Designing a minibinder for bacterial S-adenosylmethionine decarboxylase

The target is bacterial S-adenosylmethionine decarboxylase: MNTTPLTDIAPDIFRKRLLLEGYFSVEVSAETLLKYFSHITTELGLRTYGDPIVHETRGAGKNVNEGFDGFVPLIDSGIYISVWVNPKFLSTIIYTCGEFDSETAVNAVKDFFQISEFQAAIF

The starting binder has 68 residues: SPRLTKEEKARALTELFKLFLELKEEMAGVEGGEAVQREARFLFILSMGADTPEEFAGFARQMREAAQ

Backbone model:
């Protein structure tokens, strides 16, 4: 099931997910992603439940696949980011069992990475 | 099945993320490997909503099966 809109089959369990993806203009390194996790959790008032992990992915001859993956566990879920460094594209998901301000989140991600073209969805 | 504590869930998610990274590296440059990487990433994202040991074990199993 890869194109069907989600329906809420468990309305008694709060879940909020923000997916944002777009083209960035800053230089991205492992340190950049660690700073992203610190920044976004502070801006949204989210509490982490473990240290972030960031990993550089080698492209194995396909430059489009070069980049980073990062994850930080939150109190009830986590924040994930994937970065493709050559096309300068990223995809990040903030998945929580707690409320956060969506507009603050979108603006914080856009400003942190200097994103020019993007899409965002809440579900 | 009993729900994991928040600490146990954080550890389980961290371990699944490490498995995803391992598979992603193994599939780099392999024919069809990009599809496996996408599936493993999708499974990891879904696992952030998991609450029980059985659910986390299931996600790990699905990731490994995708890479066979």
């Amino acid at each position: 099931m890869n194109t069907t809109p989600l329906t809420d089959i468990a309305p008694d369990i709060f879940r909020k997910r923000l997916l944002l993806e777009g083209y960035f203009s800053v230089e991205v390194s492992a340190e950049t992603l660690l700073k992203y996790f610190s920044h976004i959790t502070t801006e949204l008032g989210l509490r982490t439940y473990g240290d972030p992990i960031v990993h550089e992915t080698r492209g194995a001859g396909k430059n489009v696949n070069e980049g980073f993956d990062g994850f930080v566990p939150l109190i009830d879920s986590g924040i994930y980011i994937s970065v493709w460094v050559n096309p300068k594209f990223l995809s990040t998901i903030i998945y929580t069992c707690g409320e956060f301000d969506s507009e603050t989140a979108v603006n914080a991600v856009k400003d942190f990475f200097q994103i020019s073209e993007f899409q965002a969805a809440i579900f | 099945s009993p729900r994991l504590t928040k600490e146990e869930k954080a550890r389980a998610l961290t371990e699944l993320f490490k498995l995803f990274l391992e598979l992603k590296e193994e599939m780099a440059g392999v024919e069809g490997g990009e599809a496996v990487q996408r599936e493993a990433r999708f499974l990891f994202i879904l696992s952030m909503g998991a609450d029980t040991p059985e659910e986390f074990a299931g996600f790990a199993r699905q990731m490994r099966e995708a890479a066979q």

Structures and outcomes alike are computed here, so a prediction, not a laboratory measurement, decides each answer.

Is binding gained or reduced with L13->Y in the binder?

Prediction: Greatly reduced. In the starting binder, L13 lies in the first helix against target F71 and S77. With tyrosine there, the binder cannot be placed reliably on the target. The larger ring and its hydroxyl may fit poorly in a space that suits leucine. The starting binder remains the parent sequence, the one on which the next design is built.

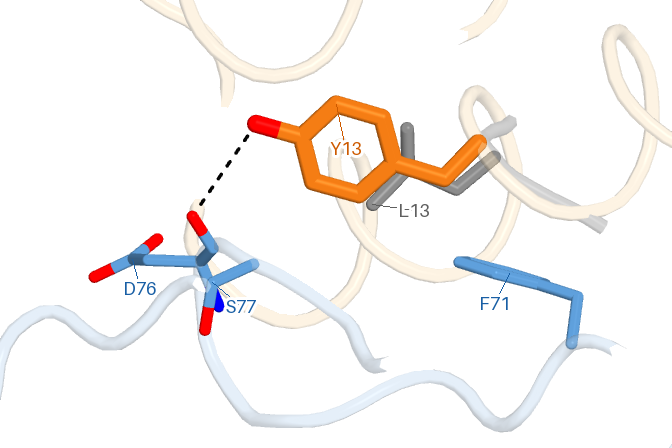
Binder swap L13->Y, with the old side chain in gray, the new one in orange, and target F71, D76 and S77 in blue. Here and below, any dashes link polar atoms that lie close in one sampled model; the text counts only contacts that most of the models share.

What does M48->L do to affinity for the target?

Prediction: It raises the expected affinity. Binder M48, in the second helix, touches target F71, G78 and Y95. Leucine keeps both aromatic partners and gives up G78, so the gain may come from a shorter, less flexible side chain settling more neatly against the rings. This design becomes the parent sequence.

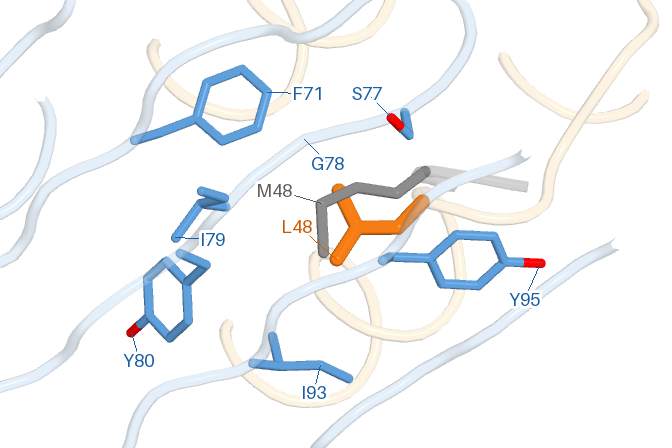
Binder swap M48->L among target residues including F71, G78 and Y95.

Should I be hopeful or worried about binding with A10->H?

Prediction: Worried, as binding is expected to worsen. Binder A10, in the first helix, rests against target Y49. Histidine keeps that contact, hydrogen bonds to the Y49 backbone and reaches target P73. Elsewhere, binder R41 gains a hydrogen bond to target S82, but binder K18 leaves target I53 and binder E34 loses its salt bridge to target K62. The extra bulk may shift the whole binder. The swap is dropped.

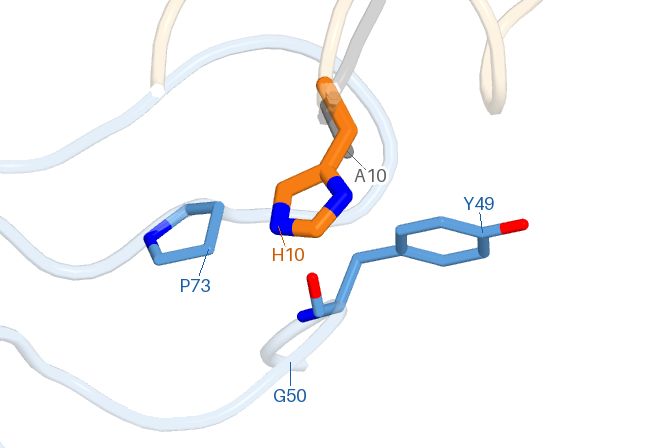
Binder swap A10->H beside target Y49, G50 and P73.

In what direction, if any, would L13->F/E34->D move binding?

Prediction: Downward. Binder F13 keeps leucine's contacts with target F71 and S77 and adds D76. In the second helix, binder D34 preserves the salt bridge to target K62 and the hydrogen bond to N65, though the shorter acid no longer packs against N65. Binder K9 also gains a salt bridge to target D76, and binder A10 meets target P73. The added contacts do not explain the decline, and neither swap can be blamed alone. Neither is kept.

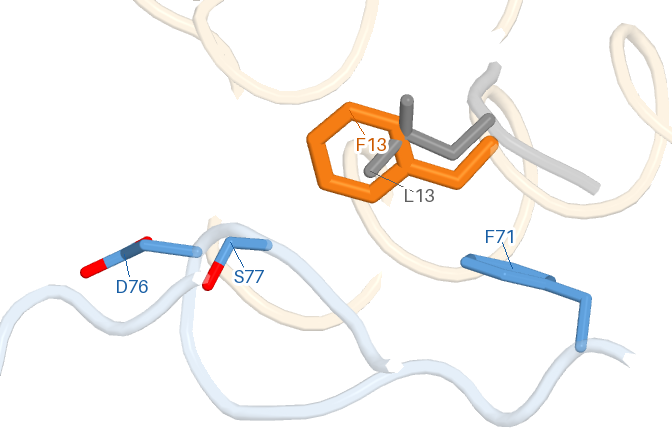
Binder swap L13->F beside target F71, D76 and S77.

True or false: compared with the parent sequence, R3->V/A10->I/E34->Q/G49->I changes binding very little?

Prediction: False; modelled binding deteriorates sharply. In the parent sequence, loop residue R3 only grazes target I13, and binder G49 grazes target Y95. Binder A10 sits against target Y49, while binder E34 pairs with target K62 and N65. The new design has no dependable bound arrangement to inspect. Crowding by the two isoleucines or loss of the acid's charge could contribute. All four swaps are discarded.

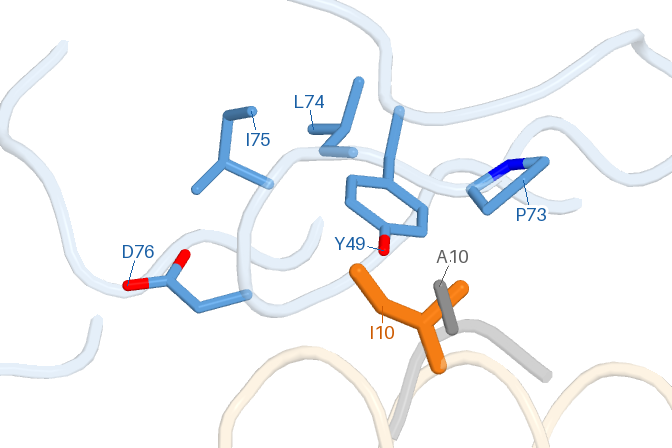
Binder swap A10->I near target Y49, P73, I75 and D76.

Following K6->M/A10->I/F20->Y/L48->V, how does the binder compare with the parent sequence?

Prediction: It is expected to bind far worse. Before the swaps, binder K6 lies against target I75 and D76, A10 against target Y49, F20 against target D69, and L48 against target F71 and Y95. Afterward, the binder's position is too uncertain to assign contacts. Sharing A10->I with the previous design makes that swap a suspect, although neither design isolates it. The parent sequence stands.

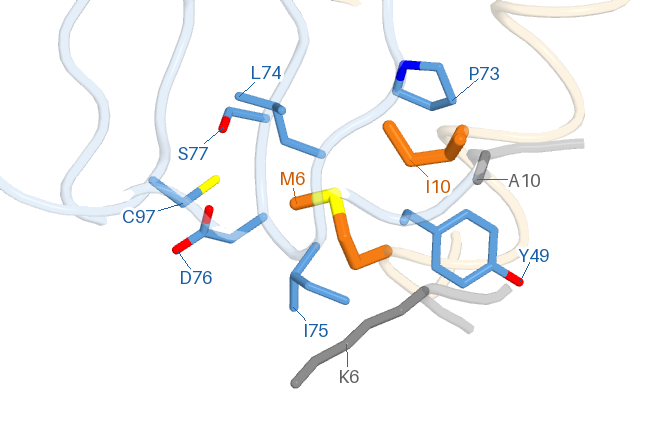
Binder swaps K6->M/A10->I near target Y49, P73, I75 and D76.

Is binding gained or reduced with K9->R/F17->I?

Prediction: Reduced by a wide margin. Binder F17, midway along the first helix, spreads its ring across target I53, D69, G70, F71 and Y80, whereas isoleucine reaches only F71 and Y80. Binder K9 hydrogen bonds to the backbone of target D76, whereas arginine merely brushes D76 and S77. New contacts from binder T14 to target I53 and binder L21 to target D69 apparently fail to compensate. Losing the broad ring is a plausible cause, though either swap may matter. Both are dropped.

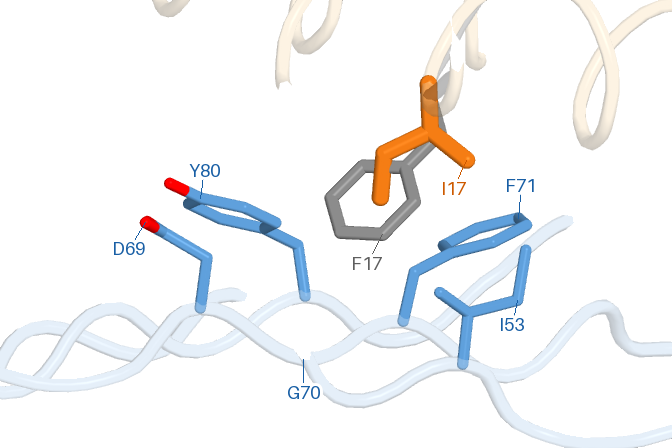
Binder swap F17->I with target I53, D69, G70, F71 and Y80.

What does G58->R do to affinity for the target?

Prediction: It leaves the computed affinity about the same. Position 58 is in the binder's third helix, and neither glycine nor arginine makes a lasting contact with the target, which probably explains why the added size and charge matter so little. The parent sequence keeps G58.

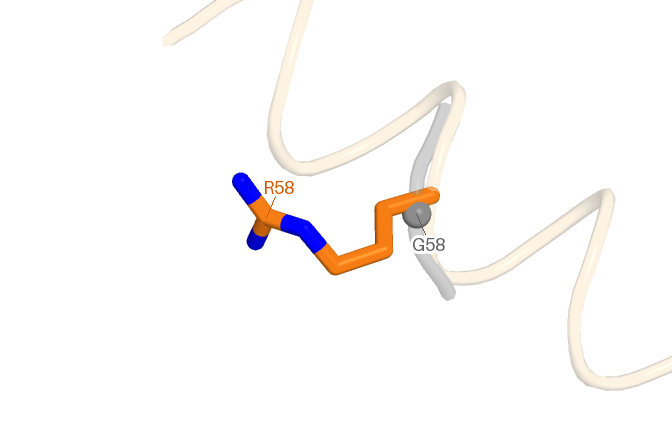
Binder swap G58->R, with no target residue close enough to be drawn.

Should I be hopeful or worried about binding with E7->M?

Prediction: Worried, as binding is expected to worsen greatly. Binder E7, early in the first helix, both leans on target Y49 and hydrogen bonds to it. Methionine keeps the packing but loses the hydrogen bond, suggesting that this tyrosine is better served by a polar partner at position 7. E7 stays.

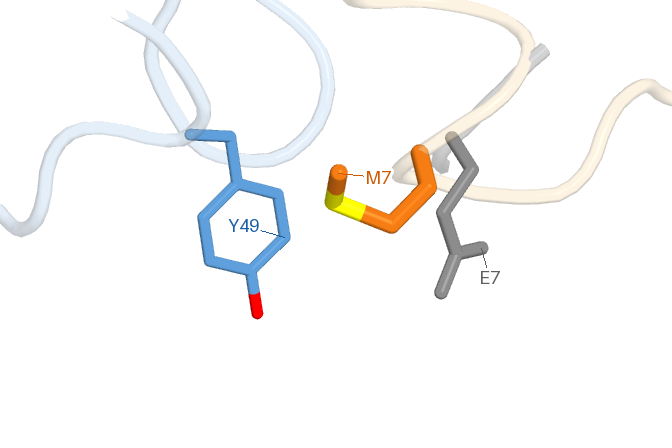
Binder swap E7->M beside target Y49.

In what direction, if any, would G29->V/F42->R move binding?

Prediction: Upward. Binder position 29, at the end of the first helix, only skims target A60 before and after, and position 42 in the second helix has no persistent target contact in either form. The differences appear elsewhere. Binder A28 and V30 gain backbone hydrogen bonds to target N65 and K62, respectively, and binder E34 meets target V64. Hydrogen bonds from binder K24 to target T57 and binder E34 to target N65 disappear. The pair may act indirectly, by adjusting the turn between the helices. Both swaps join the parent sequence.

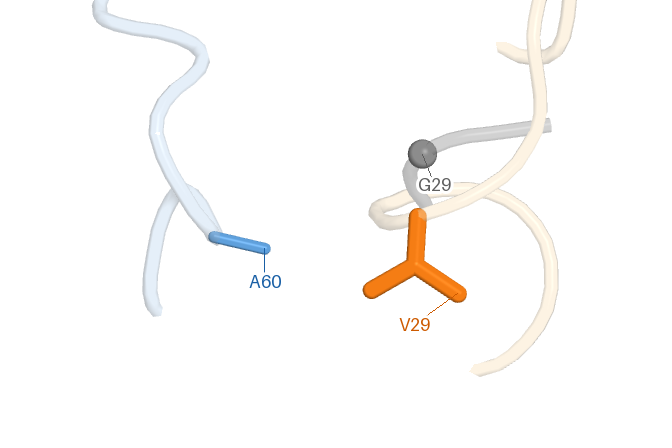
Binder swap G29->V beside target A60.

True or false: compared with the parent sequence, R41->A changes binding very little?

Prediction: False; modelled binding deteriorates severely. From the second helix, binder R41 forms a salt bridge with target D69, hydrogen bonds to Y80 and S82, and lies against Y80 and W84. Alanine retains only a faint touch on Y80. The contacts just gained by binder A28, V30 and E34 also vanish, although binder K9 bonds to the backbone of target D76. Arginine's long reach and flat, charged tip seem well matched to an acid beside aromatic rings. R41 stays.

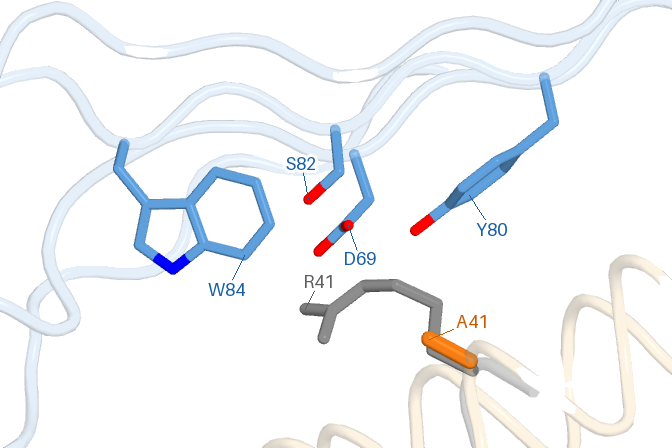
Binder swap R41->A with target D69, Y80, S82 and W84.

Following E34->F, how does the binder compare with the parent sequence?

Prediction: It is expected to bind worse. Binder E34 touches target V64, while phenylalanine lies against K62 and N65 instead. Binder K24 recovers its hydrogen bond to target T57, but binder F20, A28 and R41 lose their respective contacts with target Y80, N65 and W84. Accommodating a ring at this largely polar edge may disturb packing farther in. The swap is not kept.

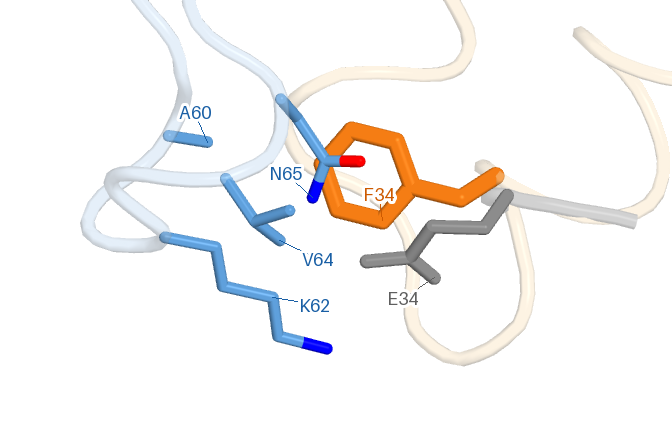
Binder swap E34->F near target A60, K62, V64 and N65.

Is binding gained or reduced with F20->I/K24->S?

Prediction: Greatly reduced. In the parent sequence's first helix, F20 covers target D69 and Y80, and K24 lies along target T57 and forms a salt bridge with D69. The new design yields no trustworthy placement. Serine cannot supply that charge and isoleucine lacks the ring, so either loss could be responsible. Both swaps are discarded.

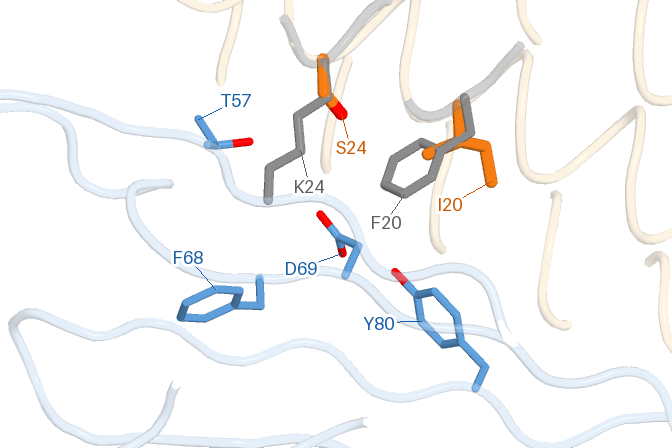
Binder swaps F20->I/K24->S with target T57, F68, D69 and Y80.

What does L21->I/E26->R/F56->M/A57->D do to affinity for the target?

Prediction: It raises the expected affinity. Binder L21, in the first helix, contacts target H55, and isoleucine keeps H55 while adding D69. Binder position 26 in the same helix and positions 56 and 57 in the third make no stable target contact before or after. The added packing may help, but so might changes within the binder's own fold or in its surface charge. All four swaps are carried forward.

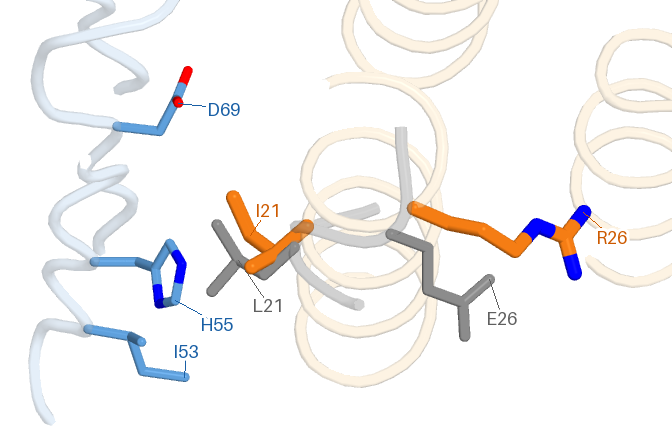
Binder swaps L21->I/E26->R with target I53, H55 and D69.

Should I be hopeful or worried about binding with E7->N/K18->E/I21->M/Q37->F?

Prediction: Worried, as binding is expected to fall steeply. In the parent sequence, E7 meets target Y49, K18 meets target I53, I21 meets target H55 and D69, and Q37 just reaches target N65. The new complex is too uncertain to show what replaces these contacts. Shortening the already sensitive position 7 could contribute, as could reversing the charge at 18. None of the swaps is kept.

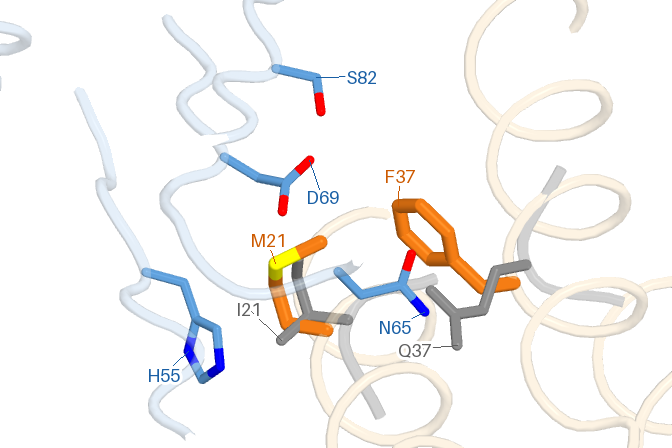
Binder swaps I21->M/Q37->F with target H55, N65, D69 and S82.

In what direction, if any, would A10->L/A28->E/V30->Q/Q37->S move binding?

Prediction: Downward. Binder position 10 trades target Y49 for P73. Binder E28 lies against target A60 and hydrogen bonds to its backbone, where alanine made only glancing contacts, while binder positions 30 and 37 lose their light touches on target K62 and N65. Binder K6, T14 and F17 gain target Y49, I53 and H55, respectively, but binder E7, L13 and F17 lose target Y49, S77 and Y80. This suggests a shifted first helix, perhaps from bulk at position 10, though that swap is not isolated. The parent sequence stands.

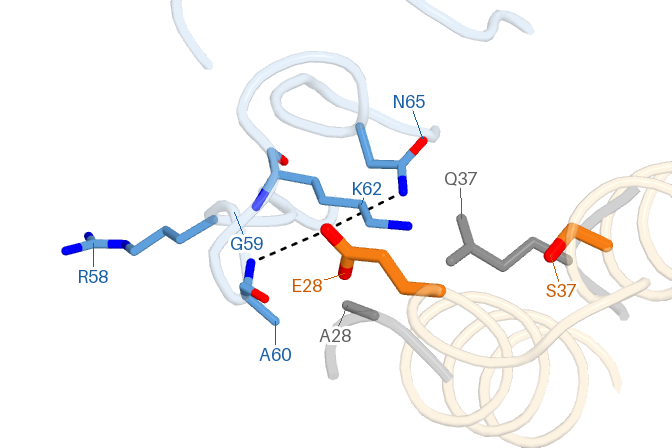
Binder swaps A28->E/Q37->S near target A60, K62 and N65.

The best design overall combines M48->L, G29->V/F42->R and L21->I/E26->R/F56->M/A57->D. It is predicted to bind far better than the starting binder, with a confidently modelled interface.

Its sequence is: SPRLTKEEKARALTELFKLFIELKERMAVVEGGEAVQREARRLFILSLGADTPEEMDGFARQMREAAQ

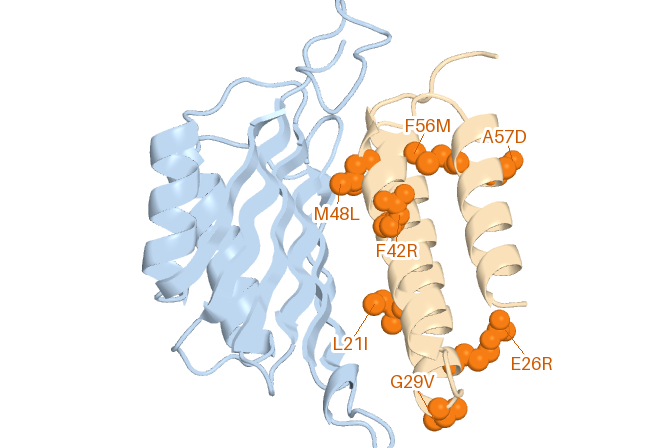
The whole final complex, with the target in pale blue, the binder in pale orange, and side chains that differ from the start as orange spheres.

What does this target want from a binder?

The predictions favor two helices presenting a hydrophobic face to target F71, Y80 and their neighbors. On the binder, that means phenylalanines at 17, 20 and 44, leucines at 13 and 48, and isoleucines at 21 and 45. Of these, only the leucines are supported by single swaps, and F44 and I45 are never varied.

They also favor well-placed polar side chains: binder R41 against target D69, Y80 and W84, and binder E7 against target Y49. Binder K24 and K6 add salt bridges to target D69 and D76, respectively, though neither is tested alone. Binder position 10 appears to need something small, since every design that enlarges its alanine fares worse.

The predictions argue against aromatic rings at binder positions 13 and 34, methionine at 7, and trimming R41 or, less certainly, F17, F20 and K24. They also caution against judging a swap by its new contacts alone, since a local gain can come with losses elsewhere in the interface.